# Substitutions in a minibinder against a ketosteroid isomerase-like protein

The starting design is a helical, 78-residue minibinder that lays its second helix across a ketosteroid isomerase-like protein from Streptomycetaceae. All structures here are modeled, so every effect on binding is a prediction rather than a measurement.

Target sequence: MHSINFNEGTTMSASVIQFFYEAMKSQDPAALATSLADDVVIAEPSALPYGGTTTSRDEFFQKVPGWLNQFSTWQFVEGEIFGDGDRLAGLWSAVFTAHASGETFRYQQFERYEVRGRAISKVDVYQSDTQGLIDFFKKNGPAW

Starting binder: SKEEQIEEKKERIEKAKKRIVEVVKEAKERIAKAGSGLEISNIIFQSGLELVGLALMIERDKKEIEELEEEIEEERRQ

Co-folded model of the target and the binder:
């Protein structure tokens, strides 16, 4: 590992995404909230039961607990960040475990980001296996 | 009306405060039944996310009420 000297514009953008991933990995709700702009727009694949677009941080935070409640556990695995400055994307994964069956699903998303200041202002979400995730919910019980 | 909007936001705040109490109670019950440290960590995270969301909504509604009350007072001074 080498240390990189960052200028504020470029380094700040990528480090915001790093902070977002660390908040998910450490399961820190306050850190997660800090990483998102108050007016963040998050677009999820519409085919998913939790799909569609939220247009504020508090709207998103009211939606997410319903999603997490579908699983007995979930655990962030890893994330990779691509691009710089105003061209940011990432690929992250987690493992979800169904309540009754104990069946697991490897959840993987590609996300395009926009950053404003020290916070994410837009997330466009692309699920790597949308049909597989739908089938997993179908088999293991919808709780929406 | 601005008065109706204020009342709706006040009702929403009170509902959110009640939900906060419920979230904490539910989390404690779920933690008592959890079978692993990972399950406990996930329960705390899930509950924490809902609590943060409720807190953010309360703060937004309070700020909007203050703004509406100021607008009503300004209208009365005309």
């Amino acid at each position: 590992m080498h240390s990189i000297n960052f200028n504020e514009g470029t380094t700040m953008s990528a480090s915001v995404i790093q902070f977002f991933y660390e908040a998910m990995k450490s399961q820190d709700p306050a850190a997660l909230a800090t990483s998102l702009a108050d007016d963040v727009v998050i677009a999820e694949p519409s085919a998913l039961p939790y799909g569609g677009t939220t247009t504020s941080r508090d709207e998103f935070f009211q939606k997410v607990p319903g999603w997490l409640n579908q699983f007995s556990t979930w655990q962030f695995v890893e994330g990779e960040i691509f691009g710089d400055g105003d061209r940011l994307a990432g690929l992250w994964s987690a493992v979800f475990t169904a309540h009754a069956s104990g069946e697991t699903f490897r959840y993987q998303q590609f996300e395009r980001y926009e950053v404003r200041g020290r916070a994410i202002s837009k997330v466009d979400v692309y699920q790597s296996d949308t049909q597989g995730l739908i089938d997993f919910f179908k088999k293991n019980g919808p709780a929406w | 009306s601005k008065e109706e909007q204020i009342e709706e936001k006040k009702e929403r705040i009170e509902k959110a405060k009640k939900r906060i109490v419920e979230v904490v109670k539910e989390a404690k019950e779920r933690i008592a039944k959890a079978g692993s440290g990972l399950e406990i960590s996930n329960i705390i995270f899930q509950s924490g996310l809902e609590l943060v969301g409720l807190a953010l909504m309360i703060e937004r509604d309070k700020k909007e009420i203050e703004e509406l009350e100021e607008e009503i007072e300004e209208e009365r001074r005309q």

Binder Phe45, Leu49 and Val52 cover a largely nonpolar target patch that includes Pro29, Leu32, Phe61 and Trp74. Beside them, binder Gln46 meets target Pro65, Leu68 and Asn69. At one end, binder Ser41 and Asn42 hydrogen-bond to target Gln27; at the other, binder Arg60 forms salt bridges with target Asp38 and Asp58.

## 1. Phe45Gln

Phe45Gln gives far lower predicted affinity than the starting design. The phenyl ring rests against target Gln27, Asp28, Pro29 and Trp74, whereas the glutamine variant cannot be placed reliably. A flexible amide probably cannot replace that broad nonpolar surface.

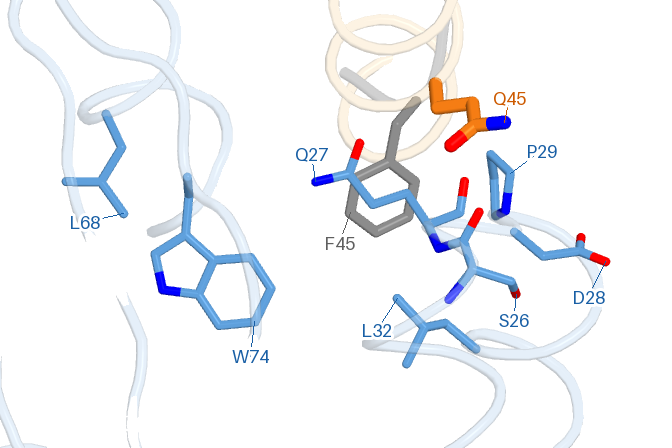
Phe45Gln, with the old side chain gray, the new one orange, and target residues including Gln27, Pro29 and Trp74 blue. Each close-up shows one of several predicted models, with close polar atoms joined by dashes; a bond that most other predictions lack is treated as absent in the text.

## 2. Glu39Asp and Phe45Glu

With Glu39Asp and Phe45Glu, predicted affinity is far lower. Binder Glu39 originally touches target Thr73, but the variant has no dependable binding geometry. Losing the ring may be enough to explain this, although the substitutions are not separated.

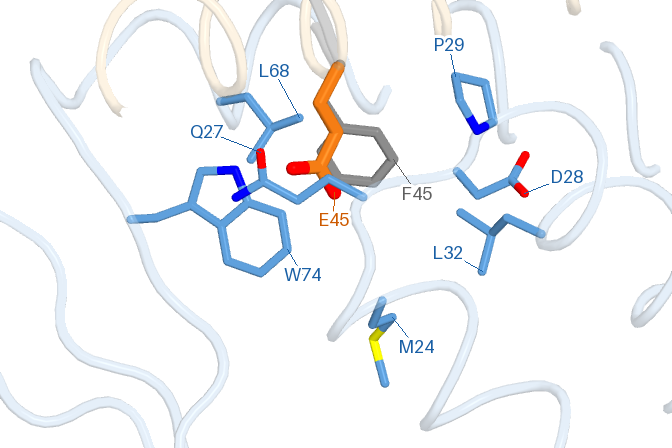
Phe45Glu, overlaid on the earlier design's pose, near target Asp28, Pro29 and Trp74.

## 3. Gly53Ala and Arg60His

Pairing Gly53Ala with Arg60His lowers predicted affinity. Alanine gains packing against target Phe61, but histidine only grazes target Asp58, giving up arginine's salt bridges. The lost charge pairing plausibly outweighs the added methyl contact.

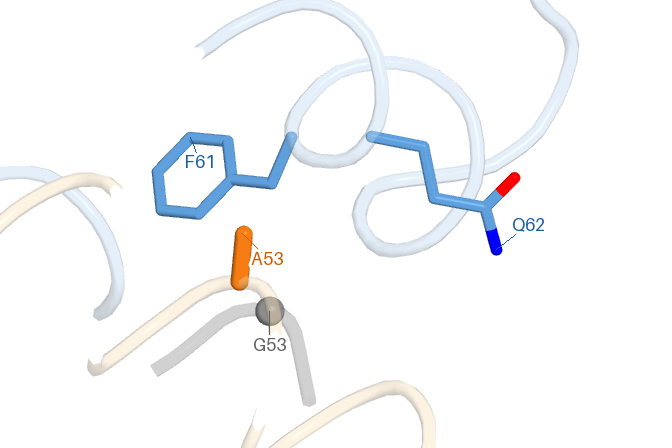
Gly53Ala beside target Phe61 and Gln62.

## 4. Leu49Gly

Predicted affinity falls sharply with Leu49Gly. Leucine sits against target Pro29, Leu32 and Phe61; without it, the binder's placement becomes uncertain. Glycine likely leaves a central cavity and may also loosen the helix.

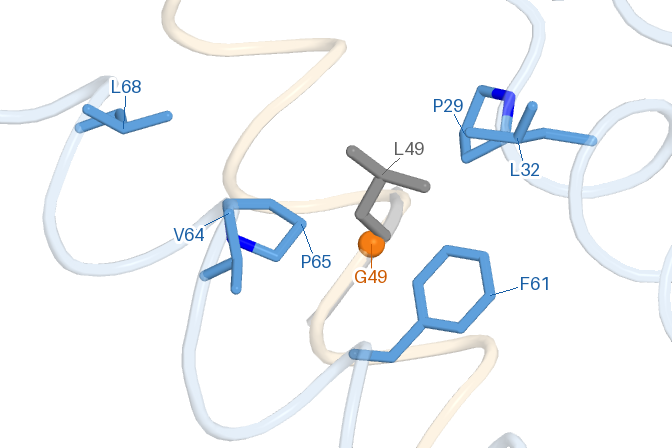
Leu49Gly among target Pro29, Leu32, Phe61 and Pro65.

## 5. Leu38Phe

Leu38Phe leaves predicted affinity about the same, so the starting design remains the current lead. Packing shifts from target Thr73 to Gln75. Binder Gln46 gains hydrogen bonds while binder Asn42 loses contact with target Trp74, changes that may offset each other.

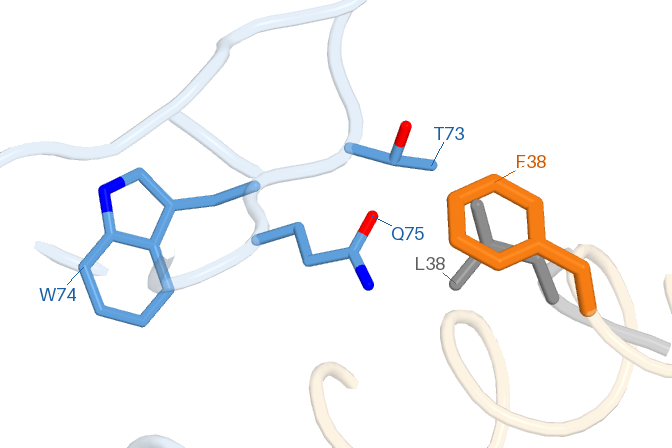
Leu38Phe near target Thr73, Trp74 and Gln75.

## 6. Gln46Leu

Gln46Leu makes predicted affinity far higher, and this variant becomes the current lead. Leucine gives up a hydrogen bond to the target Pro65 backbone, keeps the packing against target Pro65, Leu68 and Asn69, and also reaches Thr73 and Trp74. On the binder's first helix, Arg30 gains contacts with target Gln70 and His99, although binder Ser41 and Asn42 lose hydrogen bonding. The site appears to suit a hydrocarbon better than an amide, which is costly to strip of water.

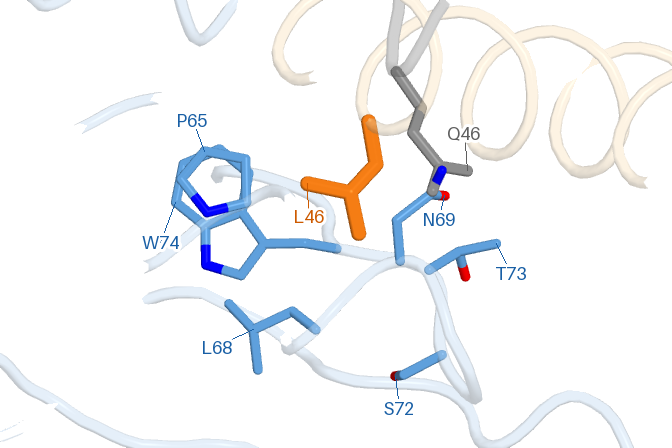
Gln46Leu among target Pro65, Leu68, Asn69 and Trp74.

## 7. Leu46Ala

Relative to the new lead, Leu46Ala has lower predicted affinity. Alanine still touches target Pro65 and Leu68 but falls short of Asn69, Thr73 and Trp74, and binder Arg30 loses hydrogen bonds. Size therefore seems to matter alongside nonpolar character.

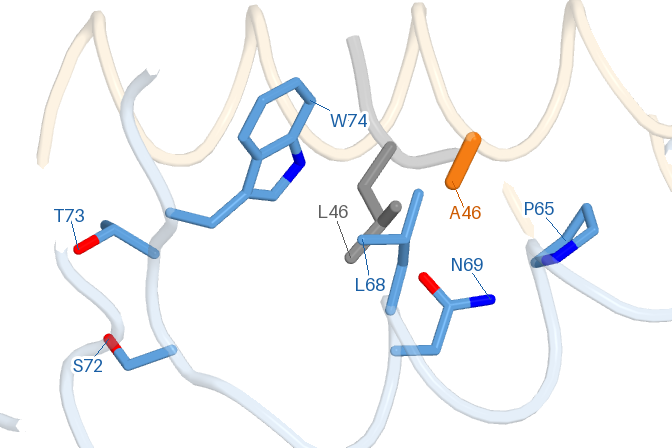
Leu46Ala near target Pro65, Leu68 and Asn69.

## 8. Lys63Arg

Predicted affinity is essentially unchanged by Lys63Arg, which is not retained. Neither side chain makes lasting contact with the target, and the exchange preserves the positive charge.

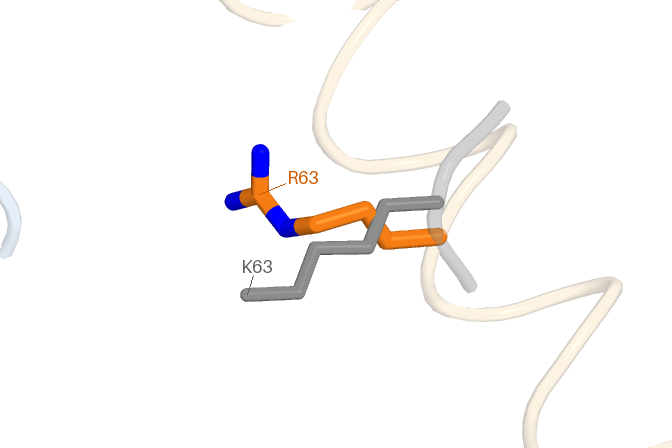
Lys63Arg, with no target residue near enough to draw.

## 9. Asn42Lys and Leu56Arg

Together, Asn42Lys and Leu56Arg yield much lower predicted affinity. Lysine lies along the target strand from Thr73 to Gln75 but lacks asparagine's hydrogen bond to target Gln27. Where leucine leaned on target Arg57, arginine brings a like charge close, despite also touching target Asp58. Repulsion and the missing hydrogen bond could each contribute.

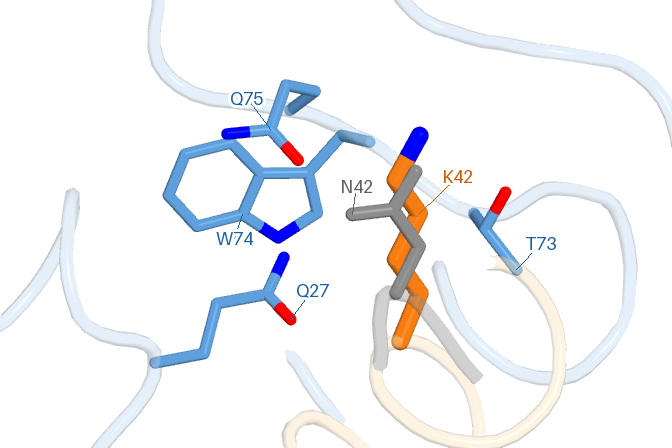
Asn42Lys near target Gln27, Thr73, Trp74 and Gln75.

## 10. Val23His and Leu38Thr

The variant carrying Val23His and Leu38Thr has lower predicted affinity. On the first helix, histidine loses valine's faint contact with target Asn69; on the second, threonine only skims target Gln75, where leucine packed. Binder Arg30 also lets go of target Gln70 and His99. These peripheral losses may add up, but neither substitution can be singled out.

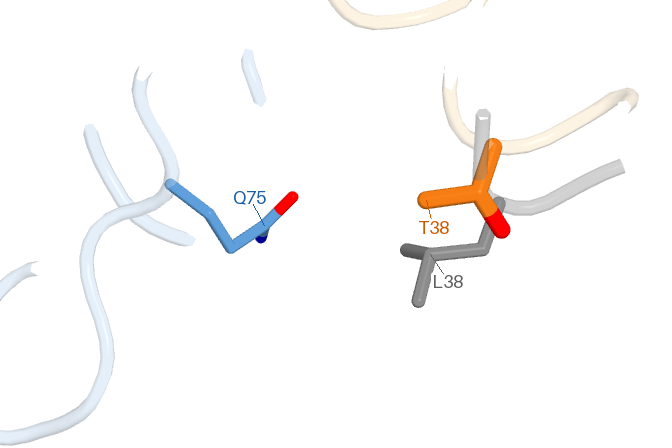
Leu38Thr beside target Gln75.

## 11. Glu59Ile

Glu59Ile makes no appreciable difference to predicted affinity and is set aside. Neither residue engages the target steadily, which may explain why such different chemistry is tolerated.

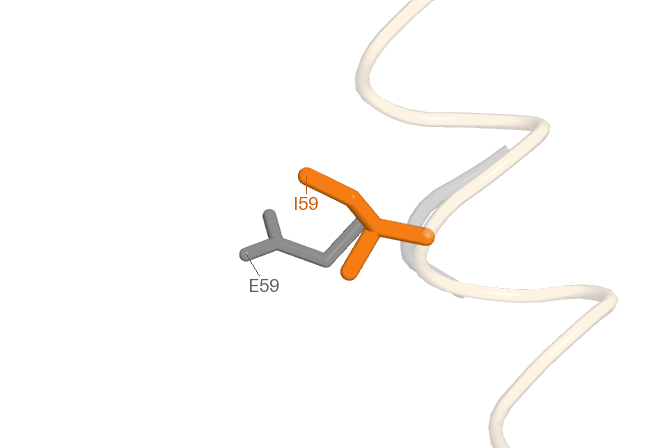
Glu59Ile, with no target residue within drawing range.

## 12. Arg19Leu and Leu38Gln

After Arg19Leu and Leu38Gln, predicted affinity stays level and the current lead stands. Binder Arg19 only brushes target Gly66 and Gln70, so leucine has little contact to lose. Glutamine at binder position 38 maintains the packing against target Gln75, suggesting that this edge position need not be hydrophobic.

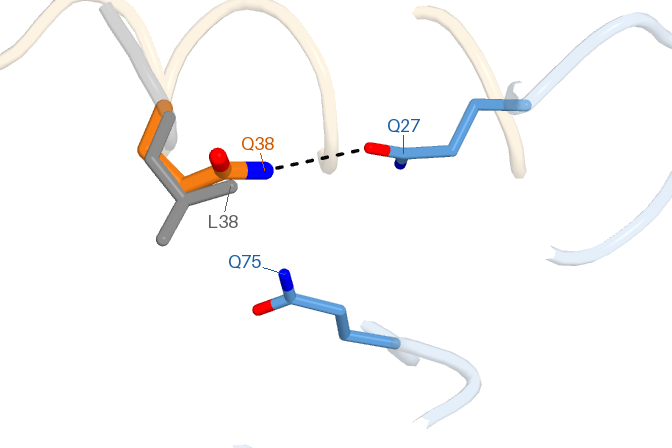
Leu38Gln near target Gln27 and Gln75.

## 13. Arg60Glu

Arg60Glu lowers predicted affinity. The salt bridge to target Asp58 disappears, and glutamate finds no stable partner. This single substitution supports the inference from trial 3 that the acidic end of the site favors a positive side chain.

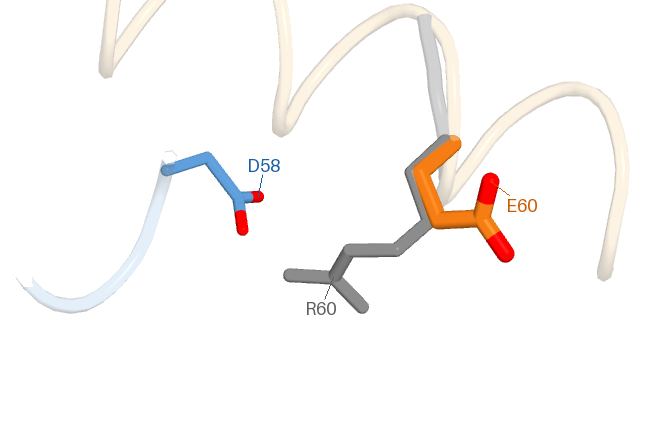
Arg60Glu near target Asp58.

## 14. Ser41Pro and Met57Gly

Predicted affinity is higher with Ser41Pro and Met57Gly, and both enter the current lead. Proline, like serine, scarcely meets target Gln27, while glycine sheds most of methionine's packing against target Asp58 and Gln62. Binder Asn42 gains hydrogen bonds from its backbone to target Gln27 and to the backbone of target Trp74. Binder Arg30 trades target Gln70 and His99 for packing against Asn69. The helix may settle differently, but the contacts neither clearly explain the gain nor assign it to either substitution.

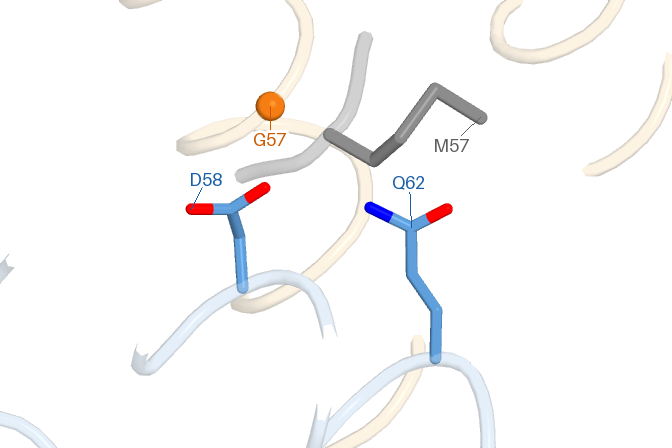
Met57Gly beside target Asp58 and Gln62.

## 15. Ile43Leu and Gly57Asp

Adding Ile43Leu and Gly57Asp to that lead sends predicted affinity far lower. Binder position 43 loses its backbone hydrogen bond to target Asn69, as does binder Asn42 to target Gln27. Aspartate puts a negative charge beside target Asp58, which glycine hardly touched. Repulsion is a plausible cause, though it is not isolated.

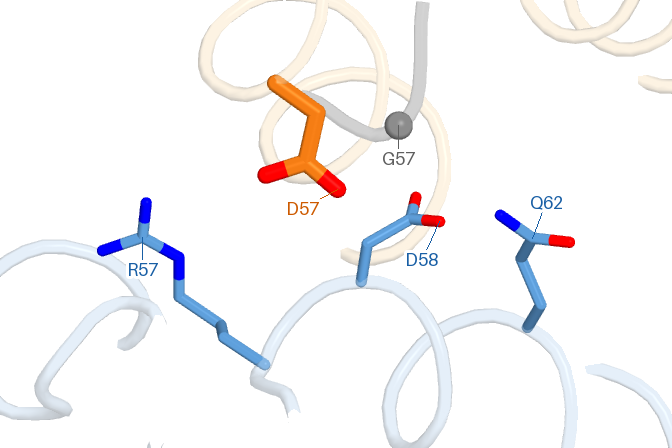
Gly57Asp near target Arg57, Asp58 and Gln62.

## 16. Leu46Gln

The reversion Leu46Gln results in far lower predicted affinity. Glutamine hydrogen-bonds to target Asn69 and the backbones of Ser72 and Trp74, but abandons leucine's packing against target Pro65 and Leu68. Binder Asn42 and Ile43 also lose backbone hydrogen bonds to the target. The new polar contacts apparently do not repay these losses.

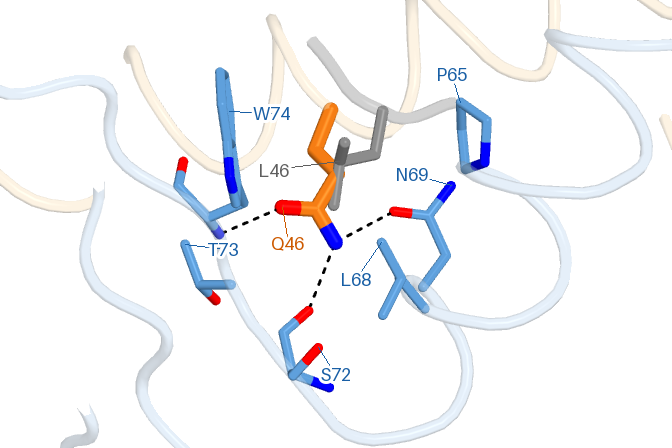
Leu46Gln among target Pro65, Asn69, Ser72 and Trp74.

## 17. Leu46Lys

With Leu46Lys, predicted affinity is lower than that of the current lead. Lysine preserves the packing against target Pro65, Leu68 and Asn69 and adds hydrogen bonds to Asn69 and the target Ser72 backbone. Its hydrocarbon stem may partly mimic leucine, while its charged tip is probably costly to bury.

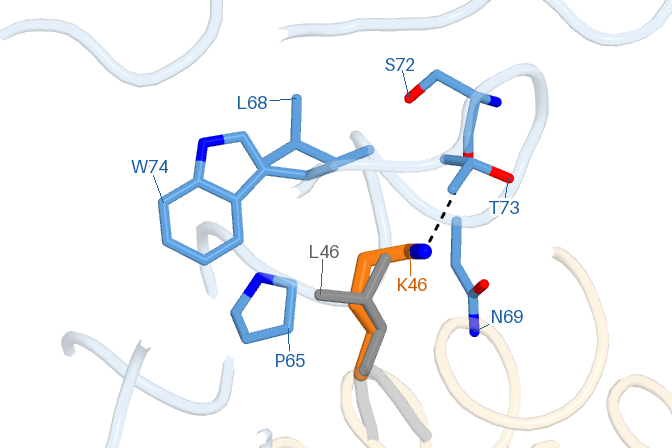
Leu46Lys among target Pro65, Leu68, Asn69 and Ser72.

## The resulting design and the target's preferences

The best design is that of trial 14, carrying Ser41Pro, Gln46Leu and Met57Gly. Its interface is confidently modeled, and its predicted affinity is far higher than at the start.

Final binder: SKEEQIEEKKERIEKAKKRIVEVVKEAKERIAKAGSGLEIPNIIFLSGLELVGLALGIERDKKEIEELEEEIEEERRQ

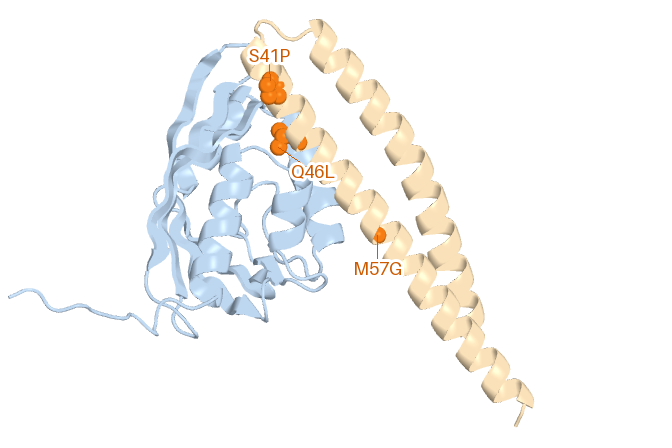
The final complex, with the target pale blue, the binder pale orange, and side chains that differ from the start as orange spheres.

The predictions favor a helix with a substantial nonpolar center. Binder Phe45 supplies an aromatic ring against target Pro29 and Trp74, binder Leu49 covers target Leu32 and Phe61, and binder Leu46 fits against target Pro65, Leu68 and Asn69. Every smaller or more polar replacement tried at these positions lowers predicted affinity, even when it adds hydrogen bonds.

Around that center, the models favor a positive side chain at binder position 60, facing target Asp38 and Asp58. Support for hydrogen-bonding Asn42, uncharged Leu56, and the Pro41 and Gly57 pair in the binder is less direct, coming from combined substitutions. Binder positions 59 and 63 tolerate the changes tried, and position 38 accepts phenylalanine or glutamine. The predictions argue against shrinking the nonpolar center or making it polar and, more tentatively, against placing like charges beside target Arg57 or Asp58.